Reading a nanobody interface on Barstar

The surface this nanobody covers on its target, a Barstar (barnase inhibitor) domain-containing protein from Snodgrassella, is built from helices and neighboring loops. No binding is measured here: structures and outcomes alike are computed predictions.

Target sequence: MELKTITLDLSNIKDLDSLYNELSLLFGFPDFCGKNVNALIDCMSGVRFPEEGMTKVNICRDECFMLEIKGLCDAPNEIKNTIIFVIECVNERYLIDKMNPAFLLHLIR

Starting nanobody: EVQLVESGGGLVQAGESLRLSCAASGSISSANSVGWYRQPPGKQREGVAAIFSGGGPGYAESVKGRFAISKANAKNTVYLQMNSLRPEDTAVYYCKVRIYIKSYWGQGTQVTVSS

In silico complex, binder last:
Amino acid sequence: MELKTITLDLSNIKDLDSLYNELSLLFGFPDFCGKNVNALIDCMSGVRFPEEGMTKVNICRDECFMLEIKGLCDAPNEIKNTIIFVIECVNERYLIDKMNPAFLLHLIR
Amino acid sequence: EVQLVESGGGLVQAGESLRLSCAASGSISSANSVGWYRQPPGKQREGVAAIFSGGGPGYAESVKGRFAISKANAKNTVYLQMNSLRPEDTAVYYCKVRIYIKSYWGQGTQVTVSS
Repeated sequence: MELKTITLDLSNIKDLDSLYNELSLLFGFPDFCGKNVNALIDCMSGVRFPEEGMTKVNICRDECFMLEIKGLCDAPNEIKNTIIFVIECVNERYLIDKMNPAFLLHLIR
Repeated sequence: EVQLVESGGGLVQAGESLRLSCAASGSISSANSVGWYRQPPGKQREGVAAIFSGGGPGYAESVKGRFAISKANAKNTVYLQMNSLRPEDTAVYYCKVRIYIKSYWGQGTQVTVSS
């Protein structure tokens, strides 16, 4: 299993709208993706299915994202809780459908 | 497996309205998302609108304010109300349902908008 590293820098993320915008830029979500937590889970669940057009930054079925999260310690609680919840939900969908998790977290300062 | 059948397409004049329906063979109440995509002539399929579980709808910028997606769980049906149609809305429209990481697609219904 190969790792593809992508960095989410929380240094300037103060609210959920900023988080949604940053993740949309980072993964390339389409403009019909709603700005809410369930839309975020659905879009990020598509990282192994580029044909569905939910992300422009993708991985193969035998790859996993190493999501580096910078600045988590100083982020507002709502932001850090949302990120953890989203990643947990995405990986759970993969587990339920008997696939390897799509994301591994690497927390850095 | 969920099977989806779209209906309600047709030929209309610019400025008119159409309502598309997508009937599902099974329950869609637990679907993670339901949505509509379209494939214009000679172009790749693009997303139009979606409802995400527990959230409000999302729309492509090109249809915002003109199209409305809705879902009737009791009827296992997804709708797309298309108002103020334009020739550039001409496409085959597809219904999609996502359950976990699996997506199910309908066969498509043709919408043609003449000027």

Numbering runs sequentially along each chain, not by an antibody scheme, and every substitution is in the binder. The covered patch includes the target's acidic D31, D42, E52 and D97, polar N36 and N38, basic R93, and hydrophobic F32, F49 and M54. The starting design is the first running best.

Q: What does S33T do in CDR1?

A: Predicted affinity falls. Threonine keeps serine's hydrogen bond to target D42, so the contacts do not explain the loss.

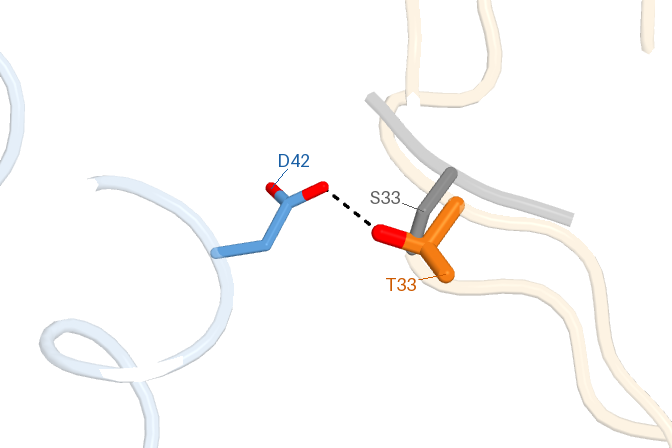
S33T beside target D42, with the old side chain gray, the new one orange and target residues blue. Throughout, dashed lines are the polar contacts of just the one model drawn; the text follows the consensus of the predictions, so the two can differ.

Q: How does S33F/G58A/Y100L/S103N, spanning all three CDRs, fare?

A: The modelled interface deteriorates sharply. F33 trades the hydrogen bond to target D42 for packing on target M54, and binder R98 loses its salt bridge to D42. L100 and N103 give up hydrogen bonds to target R93 and E52, respectively, while A58 stays peripheral. The lost polar contacts probably matter, but no substitution is isolated.

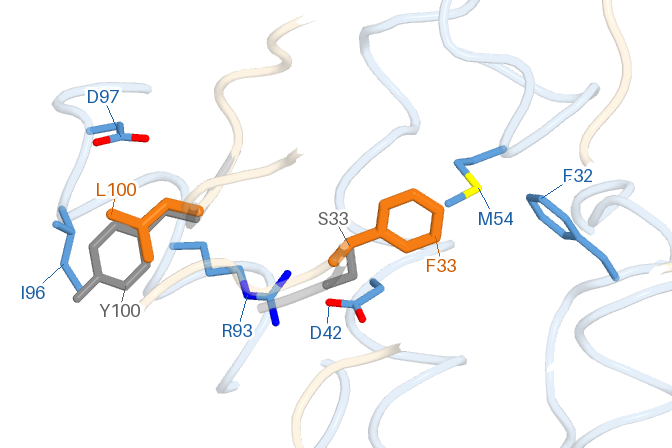
Y100L and S33F with target F32, D42, M54, R93, I96 and D97.

Q: What about N32Y/S33R/I99P/I101Y, in CDR1 and CDR3?

A: It is predicted to be strongly deleterious, although the model cannot place this binder with confidence. Larger residues might crowd the old contacts with target D42, R93 and F49, and proline might distort CDR3, but that is conjecture.

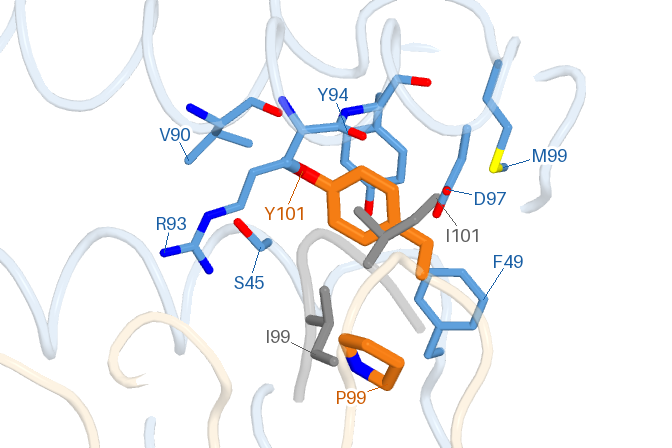
I101Y and I99P near target F49, R93, Y94, D97 and M99.

Q: What happens when F52Y adds a hydroxyl in CDR2?

A: Predicted affinity rises. The ring still packs against target N38, A39 and D42, though no longer C33, and now hydrogen-bonds to the backbone of target F32 and G34. The hydroxyl seems to find polar partners that phenylalanine cannot use. F52Y joins the running best.

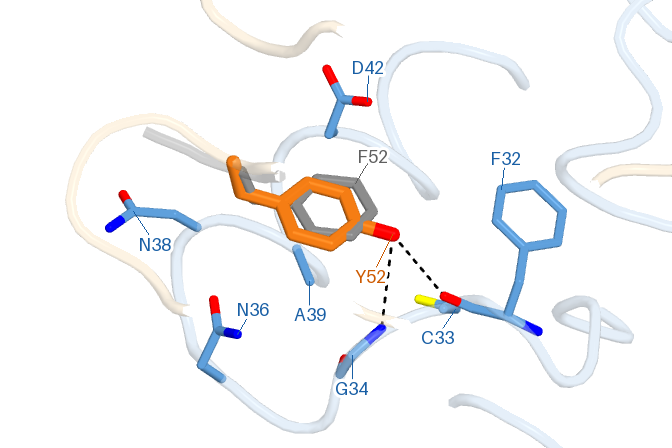
F52Y among target F32, G34, N38, A39 and D42.

Q: What follows from N32S in CDR1?

A: It is predicted to diminish binding. Asparagine rests against target R93, whereas the shorter serine only grazes R93 and D42, so lost packing is a plausible cost in this setting.

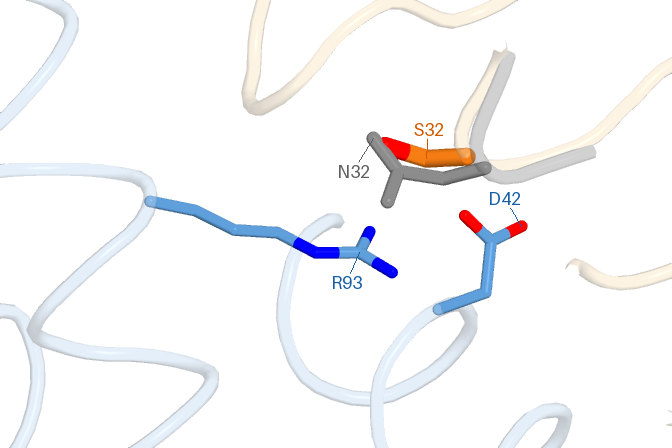
N32S near target D42 and R93.

Q: And S33I, in the same loop?

A: Predicted affinity falls steeply. Isoleucine has no hydroxyl for target D42 and leans on target M54. The binder's R98 also loses its salt bridge to D42, and its Y100 the backbone hydrogen bond to target R93. With the threonine result, this suggests that the site suits a side chain both small and polar.

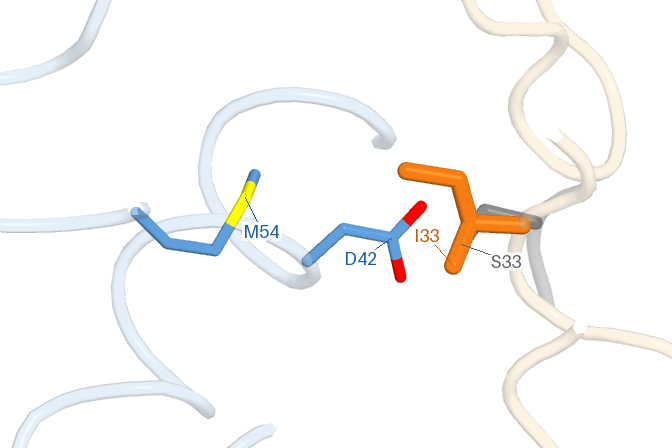
S33I with target D42 and M54.

Q: What does G56E do in CDR2?

A: The modelled interface improves. Glycine hardly reaches target N36, while glutamate packs against it, and binder S53 now bonds to target N38 through its side chain instead of its backbone. Extra polar contact with these asparagines may explain the gain. G56E is carried forward.

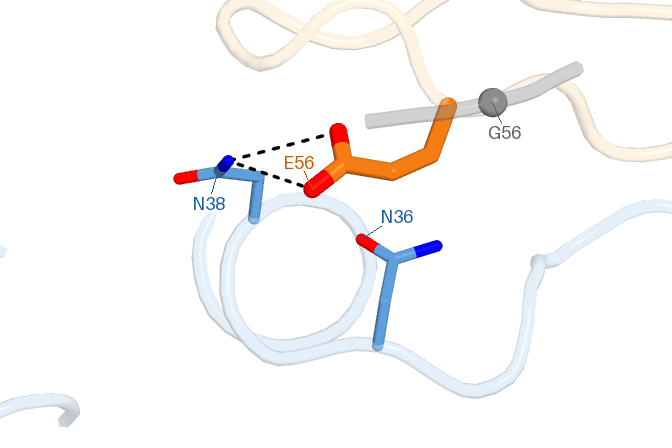
G56E beside target N36 and N38.

Q: How does Y52L/G54T/S103N, in CDR2 and CDR3, compare?

A: It is predicted to diminish binding greatly. L52 retains only target A39 from tyrosine's contacts, T54 settles against target N38, and N103 touches target E52 without serine's hydrogen bond. Binder S53 shifts from N38 to target D42, while binder S33 and R98 lose their bonds to D42. Removing the ring is a likely cause, though not an isolated one.

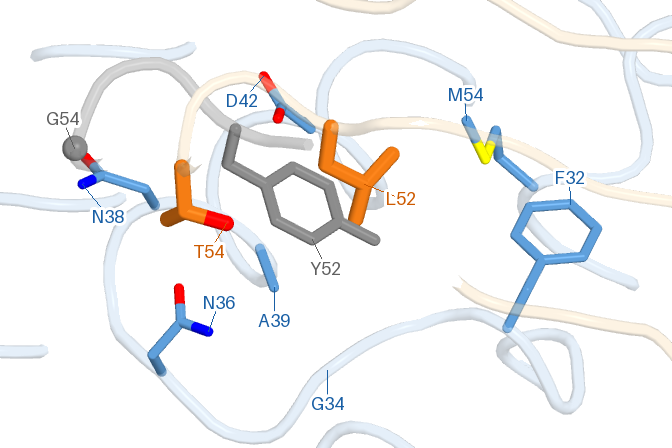
Y52L and G54T near target F32, G34, N38, A39 and D42.

Q: What comes of S53M/G58S/I99V, in CDR2 and CDR3?

A: It is predicted to be neutral and is not retained. M53 gives up the hydrogen bond to target N38, S58 gains bonds to the backbone of target F32 and G34, and position 99 still only brushes target D97. Gain and loss may cancel.

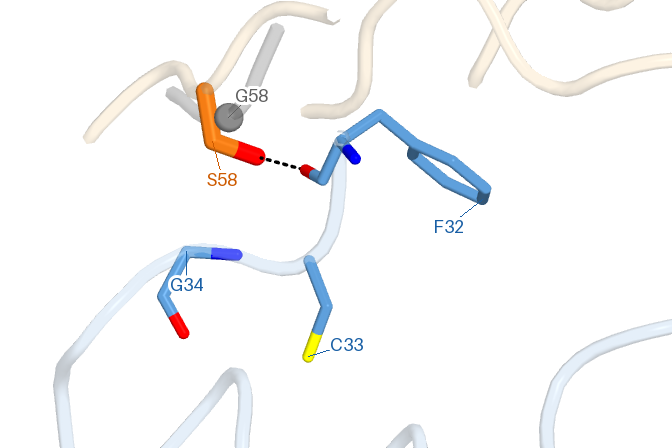
G58S beside target F32, C33 and G34.

Q: Does R98K in CDR3 make a difference?

A: Predicted affinity holds about level, and the running best stands. Lysine keeps the salt bridge to target E52 and loses arginine's bonds to target D42, but it hydrogen-bonds to target S45 and avoids the close like charge of target R93. Either cation appears to serve.

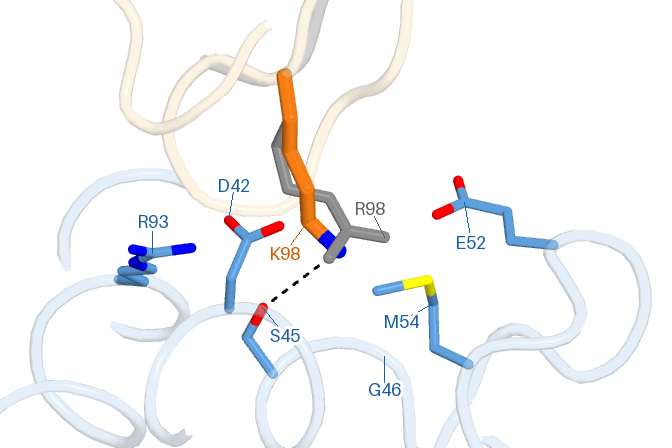
R98K among target D42, S45, E52 and R93.

Q: What happens with N32S/R98K/Y100H/I101V?

A: The combination is predicted to boost binding. H100 keeps the backbone bond to target R93 and extends its packing to target D97. V101 lets go of target M99 but holds F49, R93, Y94 and D97. S32 again loosens contact with R93, and K98 swaps salt bridges for a hydrogen bond to target S45. Since N32S alone is predicted to be deleterious and R98K neutral, the gain presumably comes from positions 100 and 101 or from interplay among the substitutions. All four enter the running best.

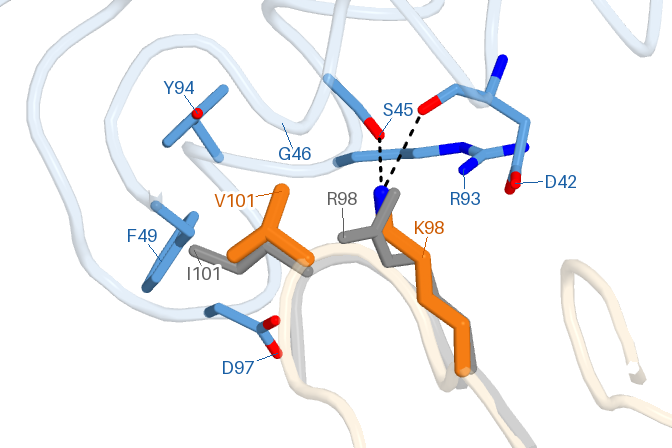
I101V and R98K with target D42, S45, F49, R93, Y94 and D97.

Q: What is the effect of Y52W/I99F/K102I, in CDR2 and CDR3?

A: Predicted affinity rises. Tryptophan forgoes tyrosine's backbone bonds but spreads across target F32, C33 and M54 as well as N38, A39 and D42. Position 102 moves from target D97 to F49, a natural partner for isoleucine, and F99 stays marginal. The binder's framework R45 gains a bond to the backbone of target E51, while binder S103 loses its bond to target E52. Broader hydrophobic packing may be responsible, though credit cannot be divided. All three are kept.

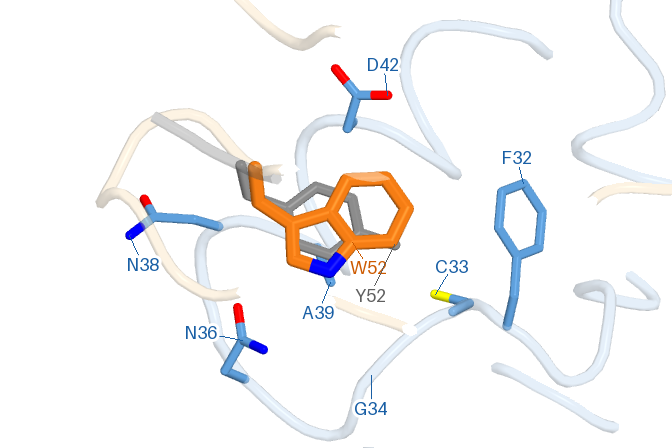
Y52W among target F32, C33, N38, A39 and D42.

Q: How does S53V/G58N/Y59S/I102Y, in the same loops, fare?

A: The modelled interface deteriorates. V53 bonds to target N38 only through its backbone, N58 bonds to the backbone of target F32, S59 stays peripheral, and Y102 touches target D97 as well as F49. Binder W52 gains contacts with target G34 and D42 but leaves F32 and M54, and binder E56 loses a hydrogen bond to N38. These losses may outweigh the additions.

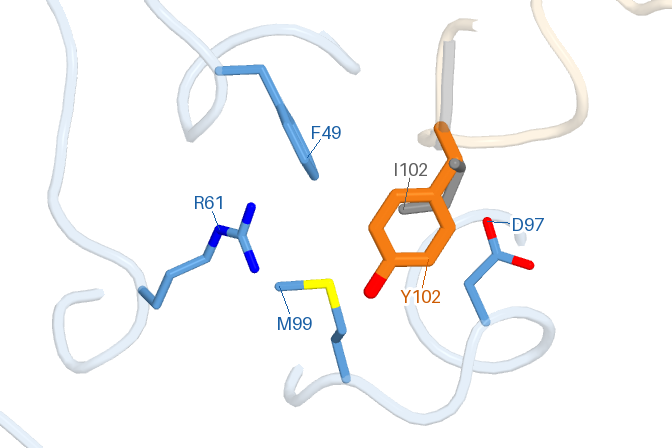
I102Y near target F49, R61, D97 and M99.

Q: What does G54R do in CDR2?

A: It is predicted to be neutral and is left out. Arginine packs on target N38, which glycine only skims, but forms no salt bridge. Added contact evidently need not bring a gain.

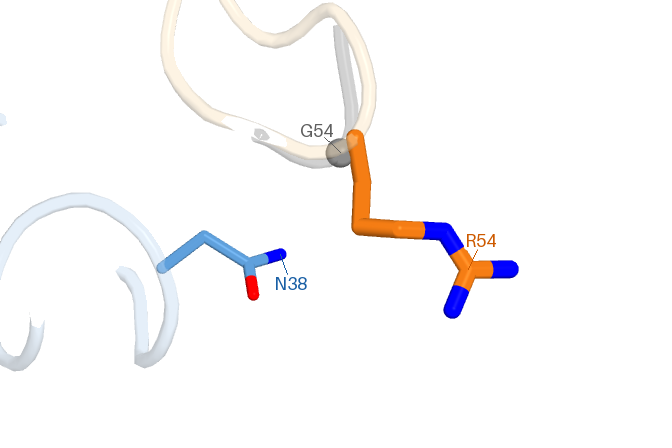
G54R beside target N38.

Q: What about S33N/S53D/G58K/Y59M, in CDR1 and CDR2?

A: Predicted affinity falls a long way. N33 loses the hydrogen bond to target D42, although binder S32 and W52 pick up bonds there. D53 holds target N38 only through its backbone, and binder E56 loses its hold on target N36 and N38. K58 packs on target F32 and G34, while M59 contributes little. Disturbing both polar sites may be the cost, but no single substitution can be blamed.

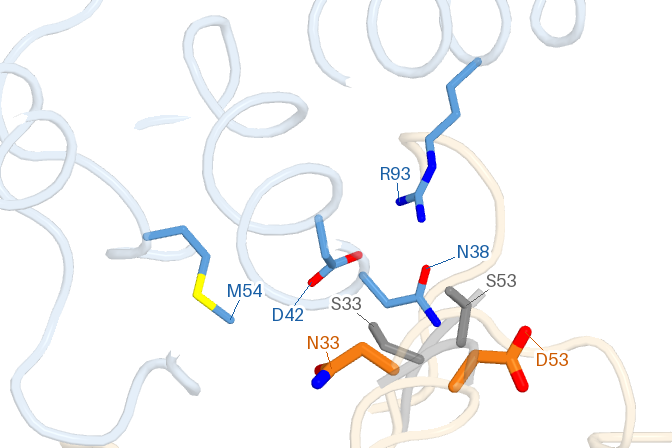
S53D and S33N with target N38, D42, M54 and R93.

Q: How does K96F in CDR3 turn out?

A: It is predicted to be strongly deleterious. Phenylalanine replaces the salt bridge to target E52 with packing on target M54. Binder Y37 gains contacts with both, but binder S33 loses its bond to target D42, and binder W52 and S53 lose contacts with target N38. The charge pair probably helps seat the whole interface.

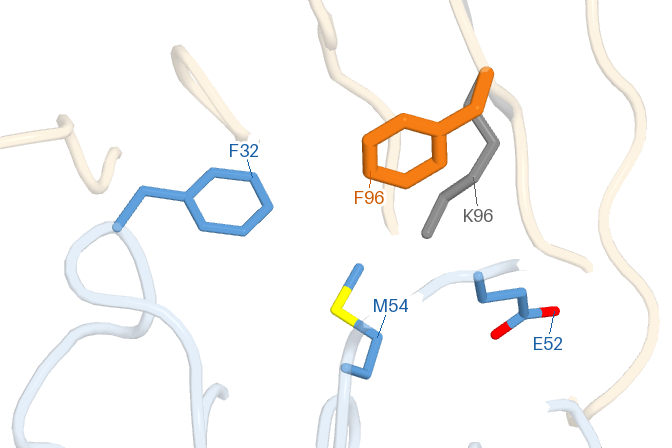
K96F with target F32, E52 and M54.

The best design overall carries N32S/F52W/G56E/R98K/I99F/Y100H/I101V/K102I. Its predicted affinity is far above that of the start, and its interface is modelled with confidence.

Final nanobody: EVQLVESGGGLVQAGESLRLSCAASGSISSASSVGWYRQPPGKQREGVAAIWSGGEPGYAESVKGRFAISKANAKNTVYLQMNSLRPEDTAVYYCKVKFHVISYWGQGTQVTVSS

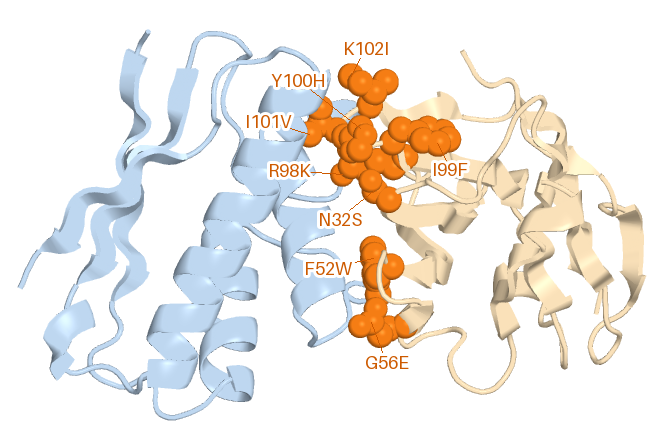
The whole final complex, with the target pale blue, the binder pale orange and side chains that differ from the start as orange spheres.

For this target, the predictions favor serine at binder position 33, lysine at 96 and either lysine or arginine at 98, together serving the target's acidic D42 and E52. They favor a large aromatic, tyrosine or tryptophan, at binder position 52 over target A39 and its neighbors, and glutamate at 56 beside target N36 and N38. In the best model, the binder's H100, V101 and I102 cover the target patch around F49, R93 and D97 with backbone hydrogen bonds and packing, although their separate contributions are untested.

The predictions argue against enlarging binder position 33 or replacing the charge at 96 with a hydrophobic ring, and more tentatively against removing the ring at 52. Above all, they disfavor gaining packing on target M54 at the expense of polar bonds to target D42 and E52.